# Mutations in a nanobody modelled against an AIG1-type G domain

An arginine, long and positively charged, sits in a loop just ahead of a short helix on the target, an AIG1-type G domain-containing protein from the fish group Percomorphaceae. All structures and binding outcomes below were predicted, and none was measured.

Target: TVKISVVTSGQTFGAHDELLNQLGRKLELLQTDRDRSSVTMLFCPITSRVGSDVEAAMSNLSGTGDQNVILVLMHHTRDPSYSTAGTDWADVYPNVISSVHVLFHESVPGLLTCSQNNMAVDQMLRKL

Starting nanobody: QVQLQESGGGLVQPGGSLRLSCAASGSTYDFDVMGWYRQDPGKGRELVALIITPTFNHYAGSVKGRFTISRDNAKNTVYLEMSSLKPEDTAVYYCNALATVGRGLVPSFWGQGTQVTVSS

Modelled complex:
Amino acid sequence: TVKISVVTSGQTFGAHDELLNQLGRKLELLQTDRDRSSVTMLFCPITSRVGSDVEAAMSNLSGTGDQNVILVLMHHTRDPSYSTAGTDWADVYPNVISSVHVLFHESVPGLLTCSQNNMAVDQMLRKL
Amino acid sequence: QVQLQESGGGLVQPGGSLRLSCAASGSTYDFDVMGWYRQDPGKGRELVALIITPTFNHYAGSVKGRFTISRDNAKNTVYLEMSSLKPEDTAVYYCNALATVGRGLVPSFWGQGTQVTVSS
């Protein structure tokens, strides 16, 4: 059983719930408050500026200190081959243990079906 | 269409200083994150420093206090001021720039690299 807390920094149209459901098929997850969790999952939808969106999301979280964070960058696109190359935010924030990228779109229930989303799930499973 | 051009590398003695510059040309993009990476032979690229705004920047622990990143948005240029250089800083330094999202693609651009060698 892995105790997690869940934070979103914007509108995900249910995509973050689908991601949690996929993780829950492989691990027993228990959503708790931050004080009782070992990992905070921060779901950060990207609007136009990745750096600014990440800074805002992390700033809203940073009031309580040392919790380990999985940062989930959620890219709004219908293109399953959308490039997510860029900064590894685990190199920037000491409390971020993993930075993963997922693709979603408001017109597609849940997450896009694509290799990037499958790899993101695998990355998170290895850290949880 | 977009090219990042690095300059300022070279050979310097331990304790010396260098200033790297990287200018973007041919760009119609507004850049969100600009930064410097370095690579030793046989290893992957390591983040050295990045900058988003004058008040939001980050340094690798190994360079903090010795290196300073800055940017000039009017010139689409990022700088790395390197002081108190050590032999361990010897590497190829690469400029990286991440464009703003707005076309369903987040383009990331890399320079060709500039060699920095710190040696007696």

Numbering is sequential along each chain, and all mutations belong to the nanobody. In the starting model, CDR1 met that arginine, target Arg49, and the adjoining helix. CDR2 lay against target Glu55, Trp89 and Val92, while CDR3 reached target Arg49 and Tyr82. Each candidate was built on the running best and compared with it.

## Asp30Ala and Gly104Ile

Asp30Ala with Gly104Ile was predicted to reduce binding. Asp30 in CDR1 had formed a salt bridge with target Arg49, and Gly104 in CDR3 had grazed target Thr77 and Tyr82. The candidate could not be placed reliably, and either the lost charge or the added bulk might have been responsible.

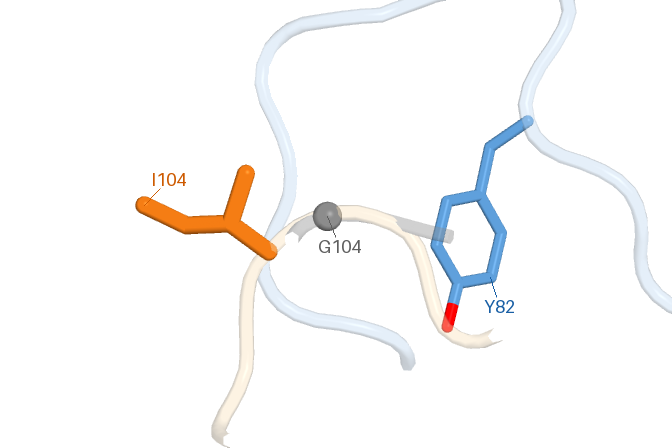
Gly104Ile beside target Tyr82, with the old side chain gray, the new one orange and target residues blue. In every panel, a dashed line is a polar contact in that particular model; some don't hold up in repeat predictions, and the text doesn't count them.

## Asp30Ile

Asp30Ile alone impaired predicted binding, and the docking again became uncertain. Isoleucine cannot pair with target Arg49, which suggested that the carboxylate had helped position the nanobody.

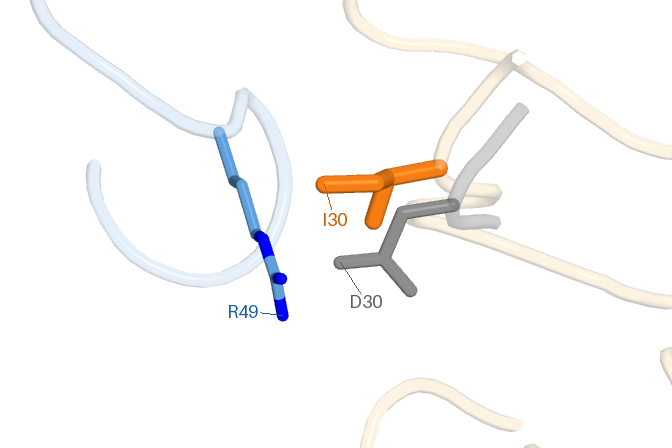
Asp30Ile beside target Arg49.

## Asp32Thr and Val101Ala

With Asp32Thr and Val101Ala, the nanobody was expected to grip more loosely. Asp32 in CDR1 had rested against target Arg49 and hydrogen-bonded to the backbone of Val50 and Gly51, at the start of the helix, where exposed amides often favor a carboxylate. Val101 in CDR3 had only brushed target Tyr82. No dependable pose emerged.

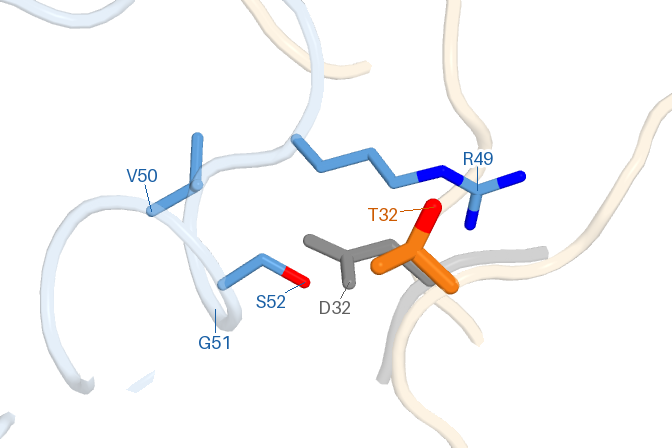
Asp32Thr near target Arg49, Val50 and Gly51, overlaid on the earlier pose.

## Asp32Tyr and Leu105Thr

For Asp32Tyr with Leu105Thr, the predicted consequence was a loss of binding. A large ring replaced the carboxylate at the target helix, and a small polar residue replaced a CDR3 leucine that had skimmed target Tyr82 and Ser83. The pose was unresolved, and the starting design remained the running best.

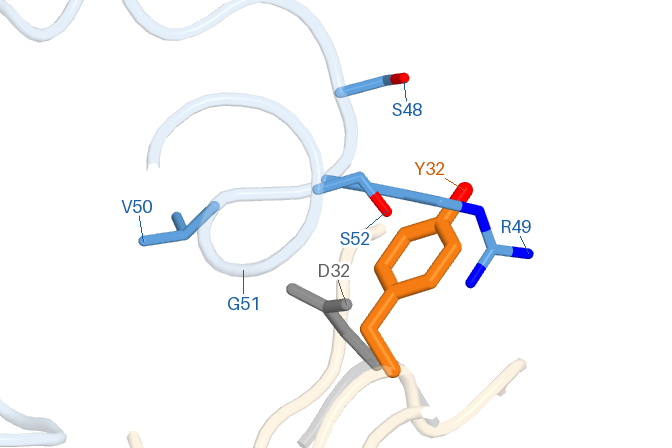
Asp32Tyr near target Arg49, Val50 and Gly51, overlaid on the earlier pose.

## Phe56Lys and Leu98Phe

As a result of Phe56Lys and Leu98Phe, predicted affinity increased greatly. In CDR2, Phe56 had lain against target Glu55 and Tyr93, whereas Lys56 offered Glu55 a complementary charge and formed a salt bridge. In CDR3, Leu98 had scarcely reached target Val50 and Ala85, whereas Phe98 settled against Thr84, Gly86 and His101.

The pose shifted, bringing nanobody Asp32 and Val33 against target Val50 and letting nanobody Tyr37 bond to the target Thr87 backbone. Neither mutation could be credited alone, and both were carried forward.

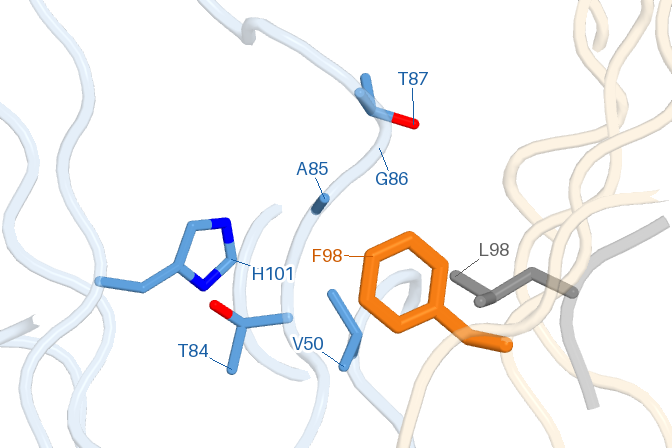
Leu98Phe near target Thr84, Gly86 and His101.

## Leu50Ile and Asn96Lys

The prediction for Leu50Ile with Asn96Lys was much weaker binding. Leu50 in CDR2 had lightly touched target Thr87 and Val92, and Asn96 in CDR3 the stretch from Ala85 to Thr87. No reliable pose remained. A long, charged lysine may have fitted poorly beside that uncharged loop, but its effect was not isolated.

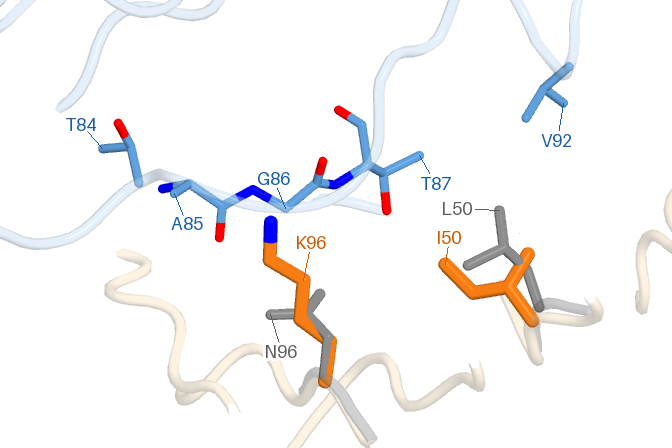
Asn96Lys and Leu50Ile near target Ala85, Gly86, Thr87 and Val92, overlaid on the earlier pose.

## His58Tyr and Val106Ile

His58Tyr with Val106Ile severely impaired predicted binding. In CDR2, Tyr58 kept histidine's hydrogen bond to the target Asp91 backbone and its contact with Val92. In CDR3, Val106 had nestled against target Val50 and bonded through its backbone to Tyr82, but Ile106 only grazed Tyr82. Nanobody Trp110 also lost its bond to the target Ala85 backbone, so the larger residue may have displaced CDR3.

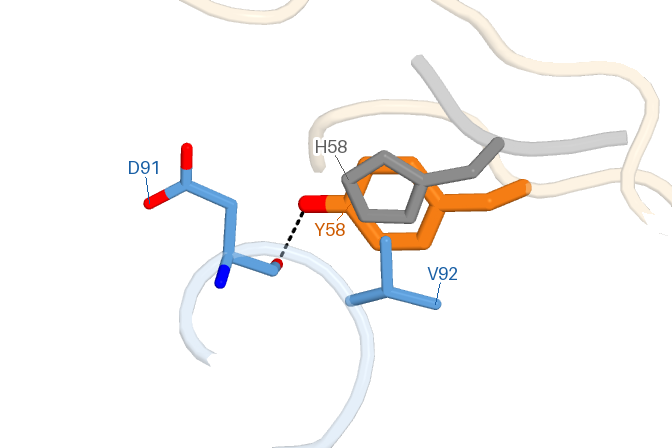
His58Tyr beside target Asp91 and Val92.

## Pro107Leu

Once Pro107Leu was made, the modelled grip tightened. This CDR3 position itself made less contact with target Tyr82 than before. Elsewhere, nanobody Asp32 gained a salt bridge to target Arg49 while losing its bond to Gly51, Thr53 met target Ser52, and Phe98 met target Thr87. Removing the rigid proline may have let the loop settle differently. Leu107 was retained.

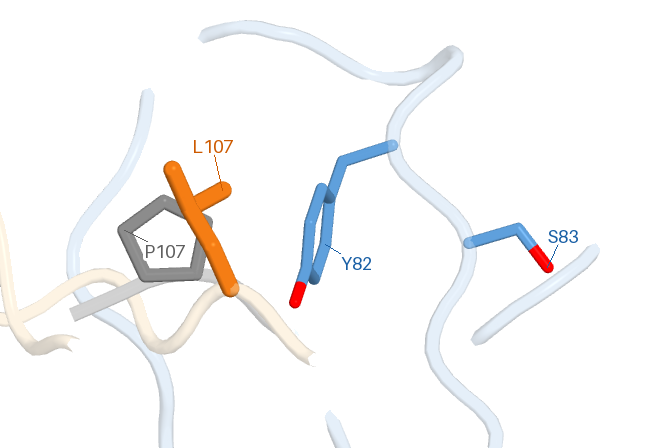
Pro107Leu beside target Tyr82 and Ser83.

## Phe98Ile and Leu105Phe

Phe98Ile with Leu105Phe brought a predicted gain in binding. Ile98 touched target Gly86 and Thr87 more lightly than phenylalanine had. Phe105 kept leucine's partners, target His75, Thr77 and Tyr82, a partly aromatic patch that plausibly suited a ring. Nanobody Thr100 gained contact with target Arg49, although Tyr37 lost a bond to target Thr87. The contacts did not clearly explain the gain. Both mutations entered the running best.

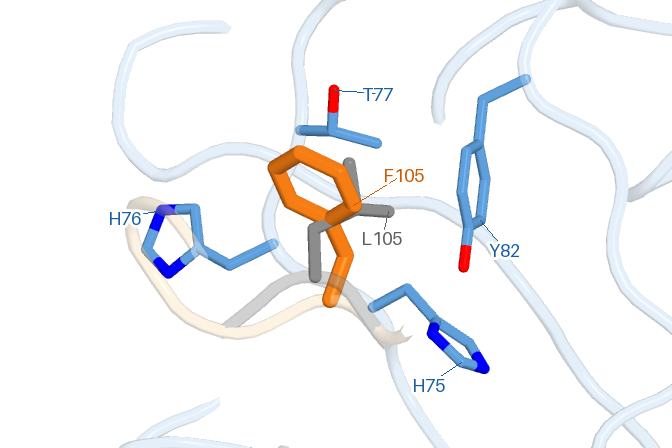
Leu105Phe among target His75, Thr77 and Tyr82.

## Asp30Gly and Thr53Asp

Following Asp30Gly and Thr53Asp, predicted affinity fell sharply. Gly30 made no lasting contact, while Asp53 in CDR2, whose threonine had rested on target Ser52, took over the salt bridge to Arg49. Backbone-mediated bonds from nanobody Phe31, His58 and Gly104 to target Arg49, Asp91 and His76, respectively, were lost. Supplying the charge from another loop apparently did not substitute for Asp30.

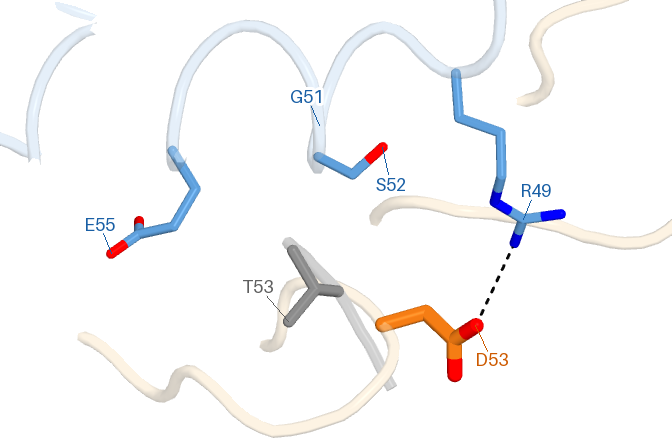
Thr53Asp near target Arg49 and Ser52.

## Ile98Glu

Ile98Glu left predicted binding about the same. Where isoleucine had made only glancing contacts, glutamate lay against target Gly86 and hydrogen-bonded to both the backbone and side chain of Thr87. The cost of removing water from a carboxylate may have offset those bonds. Ile98 was kept.

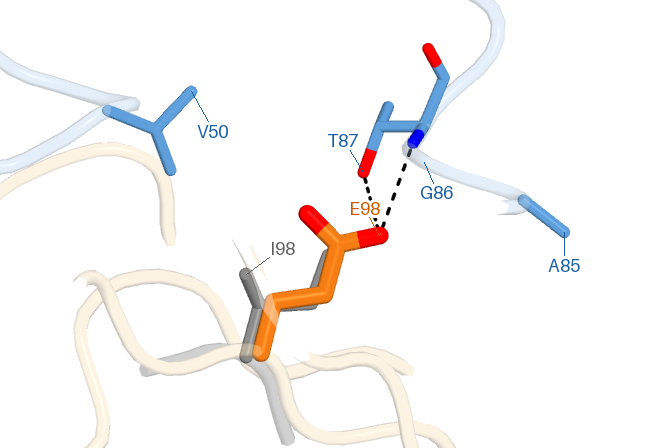
Ile98Glu beside target Gly86 and Thr87.

## Asp32Tyr and Ile52Gly

Asp32Tyr with Ile52Gly greatly impaired predicted binding, and no trustworthy pose was found. Besides removing the carboxylate that bonded to the target Val50 backbone, the pair stripped away the CDR2 side chain that had covered target Gly51 and Trp89.

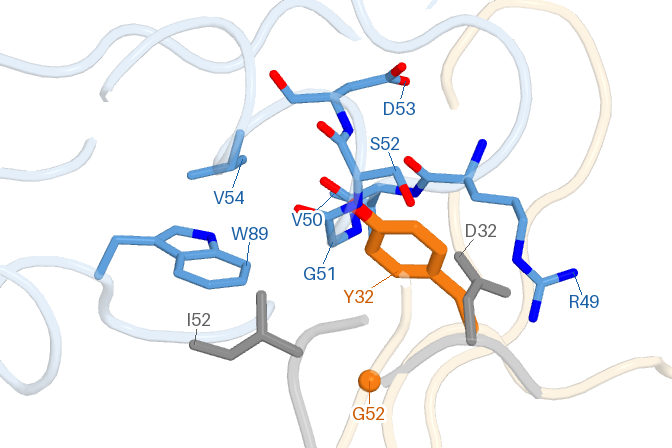
Asp32Tyr and Ile52Gly near target Arg49, Val50, Gly51 and Trp89, overlaid on the earlier pose.

## Asp32Tyr

With Asp32Tyr alone, the expected grip was far looser. Tyrosine still leaned on target Arg49 but lost the bond to the Val50 backbone, and nanobody Phe31 and Thr100 lost their own contacts with Arg49. This mutation was therefore sufficient for a large loss, probably because the helix end called for a compact hydrogen-bond acceptor.

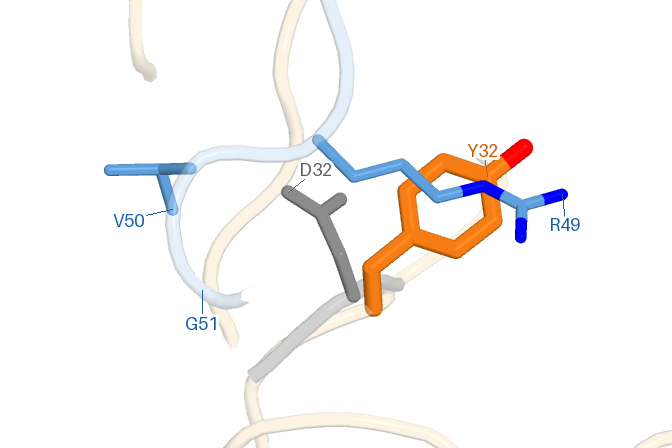
Asp32Tyr beside target Arg49, Val50 and Gly51.

## Phe31Trp and Phe105Trp

Phe31Trp with Phe105Trp made essentially no difference to predicted binding. Position 31 in CDR1 bonded to target Arg49 through its backbone, which tryptophan preserved. Trp105 kept target Tyr82 but gave up His75 and Thr77, while nanobody Arg103 and Gly104 gained hydrogen bonds to target His76 and His75, respectively. These changes may have balanced, and neither mutation was adopted.

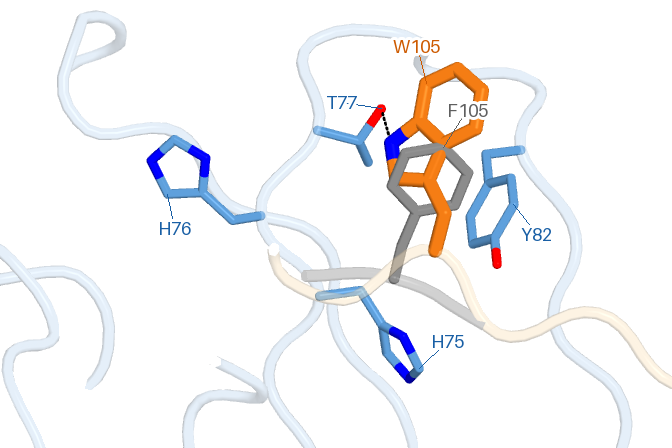
Phe105Trp near target His75, Thr77 and Tyr82.

## Asp30Glu and Gly104His

After Asp30Glu and Gly104His, predicted affinity decreased. Glu30 maintained the salt bridge to target Arg49, although nanobody Phe31 lost its bond there. His104 exchanged glycine's backbone-to-backbone bond with target His76 for packing on that residue and a bond to Tyr82. Nanobody Arg103 lost both target His76 and its salt bridge to Glu106. Preserving the charge at position 30 was thus not enough to protect this pair.

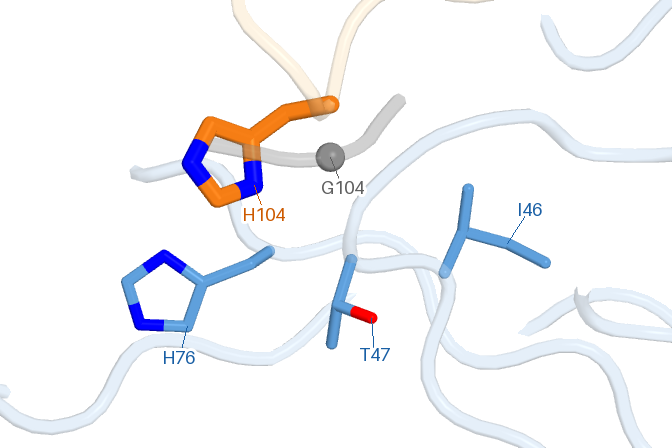
Gly104His near target Ile46, Thr47 and His76.

## Asp30Asn and Val33Thr

Asp30Asn with Val33Thr was predicted to weaken binding. Asparagine, similar to aspartate in shape but neutral, only brushed target Arg49, again suggesting a role for charge. In CDR1, the more polar Thr33 stayed near target Gly51 and Thr87 but lost valine's light contact with Val50 and Trp89. Nanobody Gly104 also lost its bond to target His76.

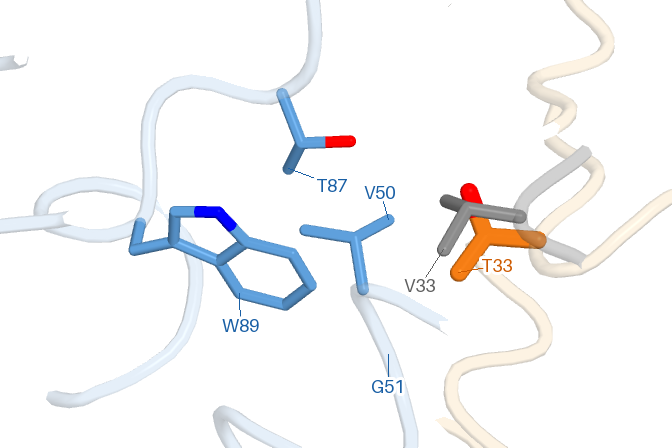
Val33Thr near target Val50, Gly51, Thr87 and Trp89.

## Asp32Ala and Leu50Gly

Asp32Ala with Leu50Gly markedly impaired predicted binding and left the docking undetermined. Alanine could not accept the hydrogen bond from target Val50, and glycine removed a side chain bordering target Thr87, Trp89 and Val92. Either change could have contributed.

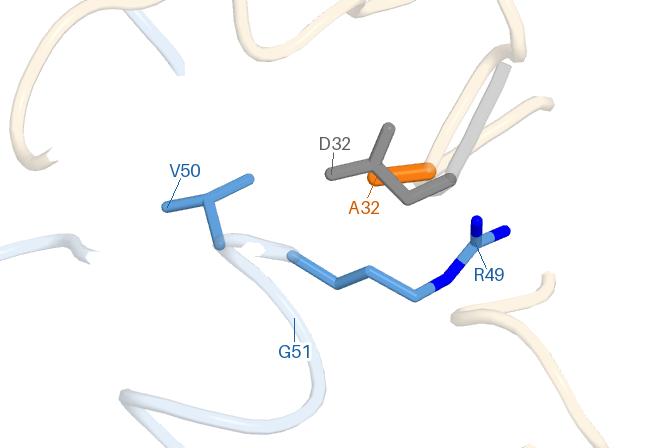
Asp32Ala near target Arg49, Val50 and Gly51, overlaid on the earlier pose.

## Ile52Val and Arg103Gln

With Ile52Val and Arg103Gln in place, the modelled grip loosened. Val52 still covered target Gly51 and Trp89. In CDR3, Arg103 had lain against target His76 and paired with Glu106, whereas neutral Gln103 only skimmed Ile46, Thr47 and His76. Neighboring Gly104 and Phe105 lost contacts too, suggesting that the arginine had steadied the loop. The running best was unchanged.

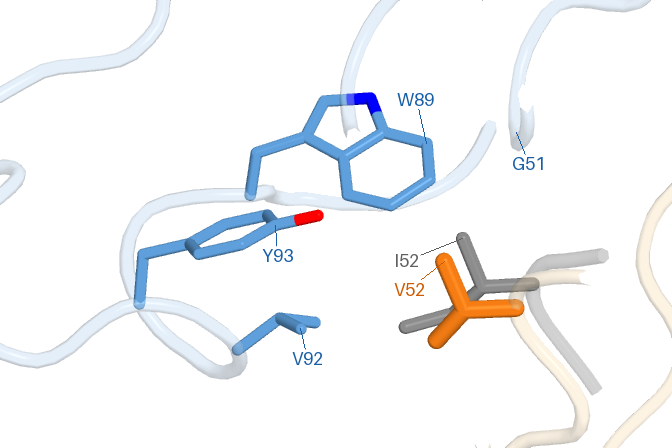
Ile52Val near target Gly51, Trp89 and Val92.

## The overall best design

The best design carried Phe56Lys, Leu98Ile, Leu105Phe and Pro107Leu. Its interface was modelled with confidence, and its predicted binding was far better than that of the start.

Final nanobody: QVQLQESGGGLVQPGGSLRLSCAASGSTYDFDVMGWYRQDPGKGRELVALIITPTKNHYAGSVKGRFTISRDNAKNTVYLEMSSLKPEDTAVYYCNAIATVGRGFVLSFWGQGTQVTVSS

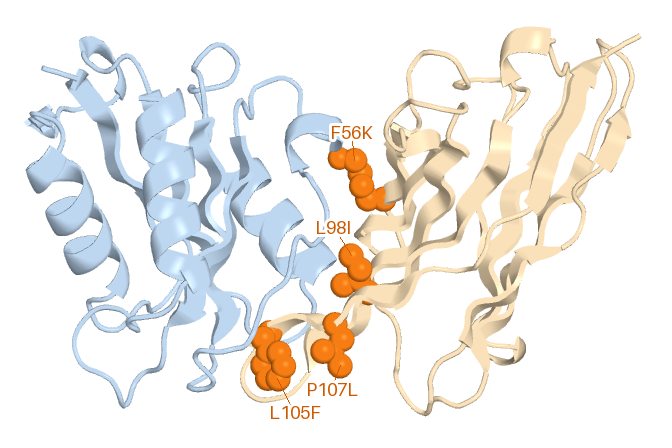
The final complex, with the target pale blue, the nanobody pale orange and side chains that differ from the start as orange spheres.

## What the predictions favored

At target Arg49 and the start of its helix, the predictions favored aspartates at nanobody positions 30 and 32, the first for a salt bridge and the second for a backbone hydrogen bond. Each position suffered from a single substitution, and every paired replacement also fared worse. Nanobody Phe31 and Thr100 supported this region, although framework Arg71 left a like charge near Arg49.

In CDR2, the favored design placed aliphatic Ile52 over target Gly51 and Trp89, positive Lys56 against Glu55, and His58 at Asp91 and Val92. In CDR3, it used positive Arg103 for target Glu106, Gly104 for backbone pairing with His76, aromatic Phe105 for His75, Thr77 and Tyr82, and compact Val106 for Val50 and Tyr82. Most of these preferences were inferred from paired mutations. Single mutations showed that leucine was preferred to proline at 107 and that position 98 accepted glutamate about as well as isoleucine.

The predictions argued most clearly against removing either CDR1 carboxylate or placing a bulky ring at 32. More tentatively, they disfavored enlarging positions 96, 104 or 106, neutralizing 103, and cutting 50 or 52 back to glycine.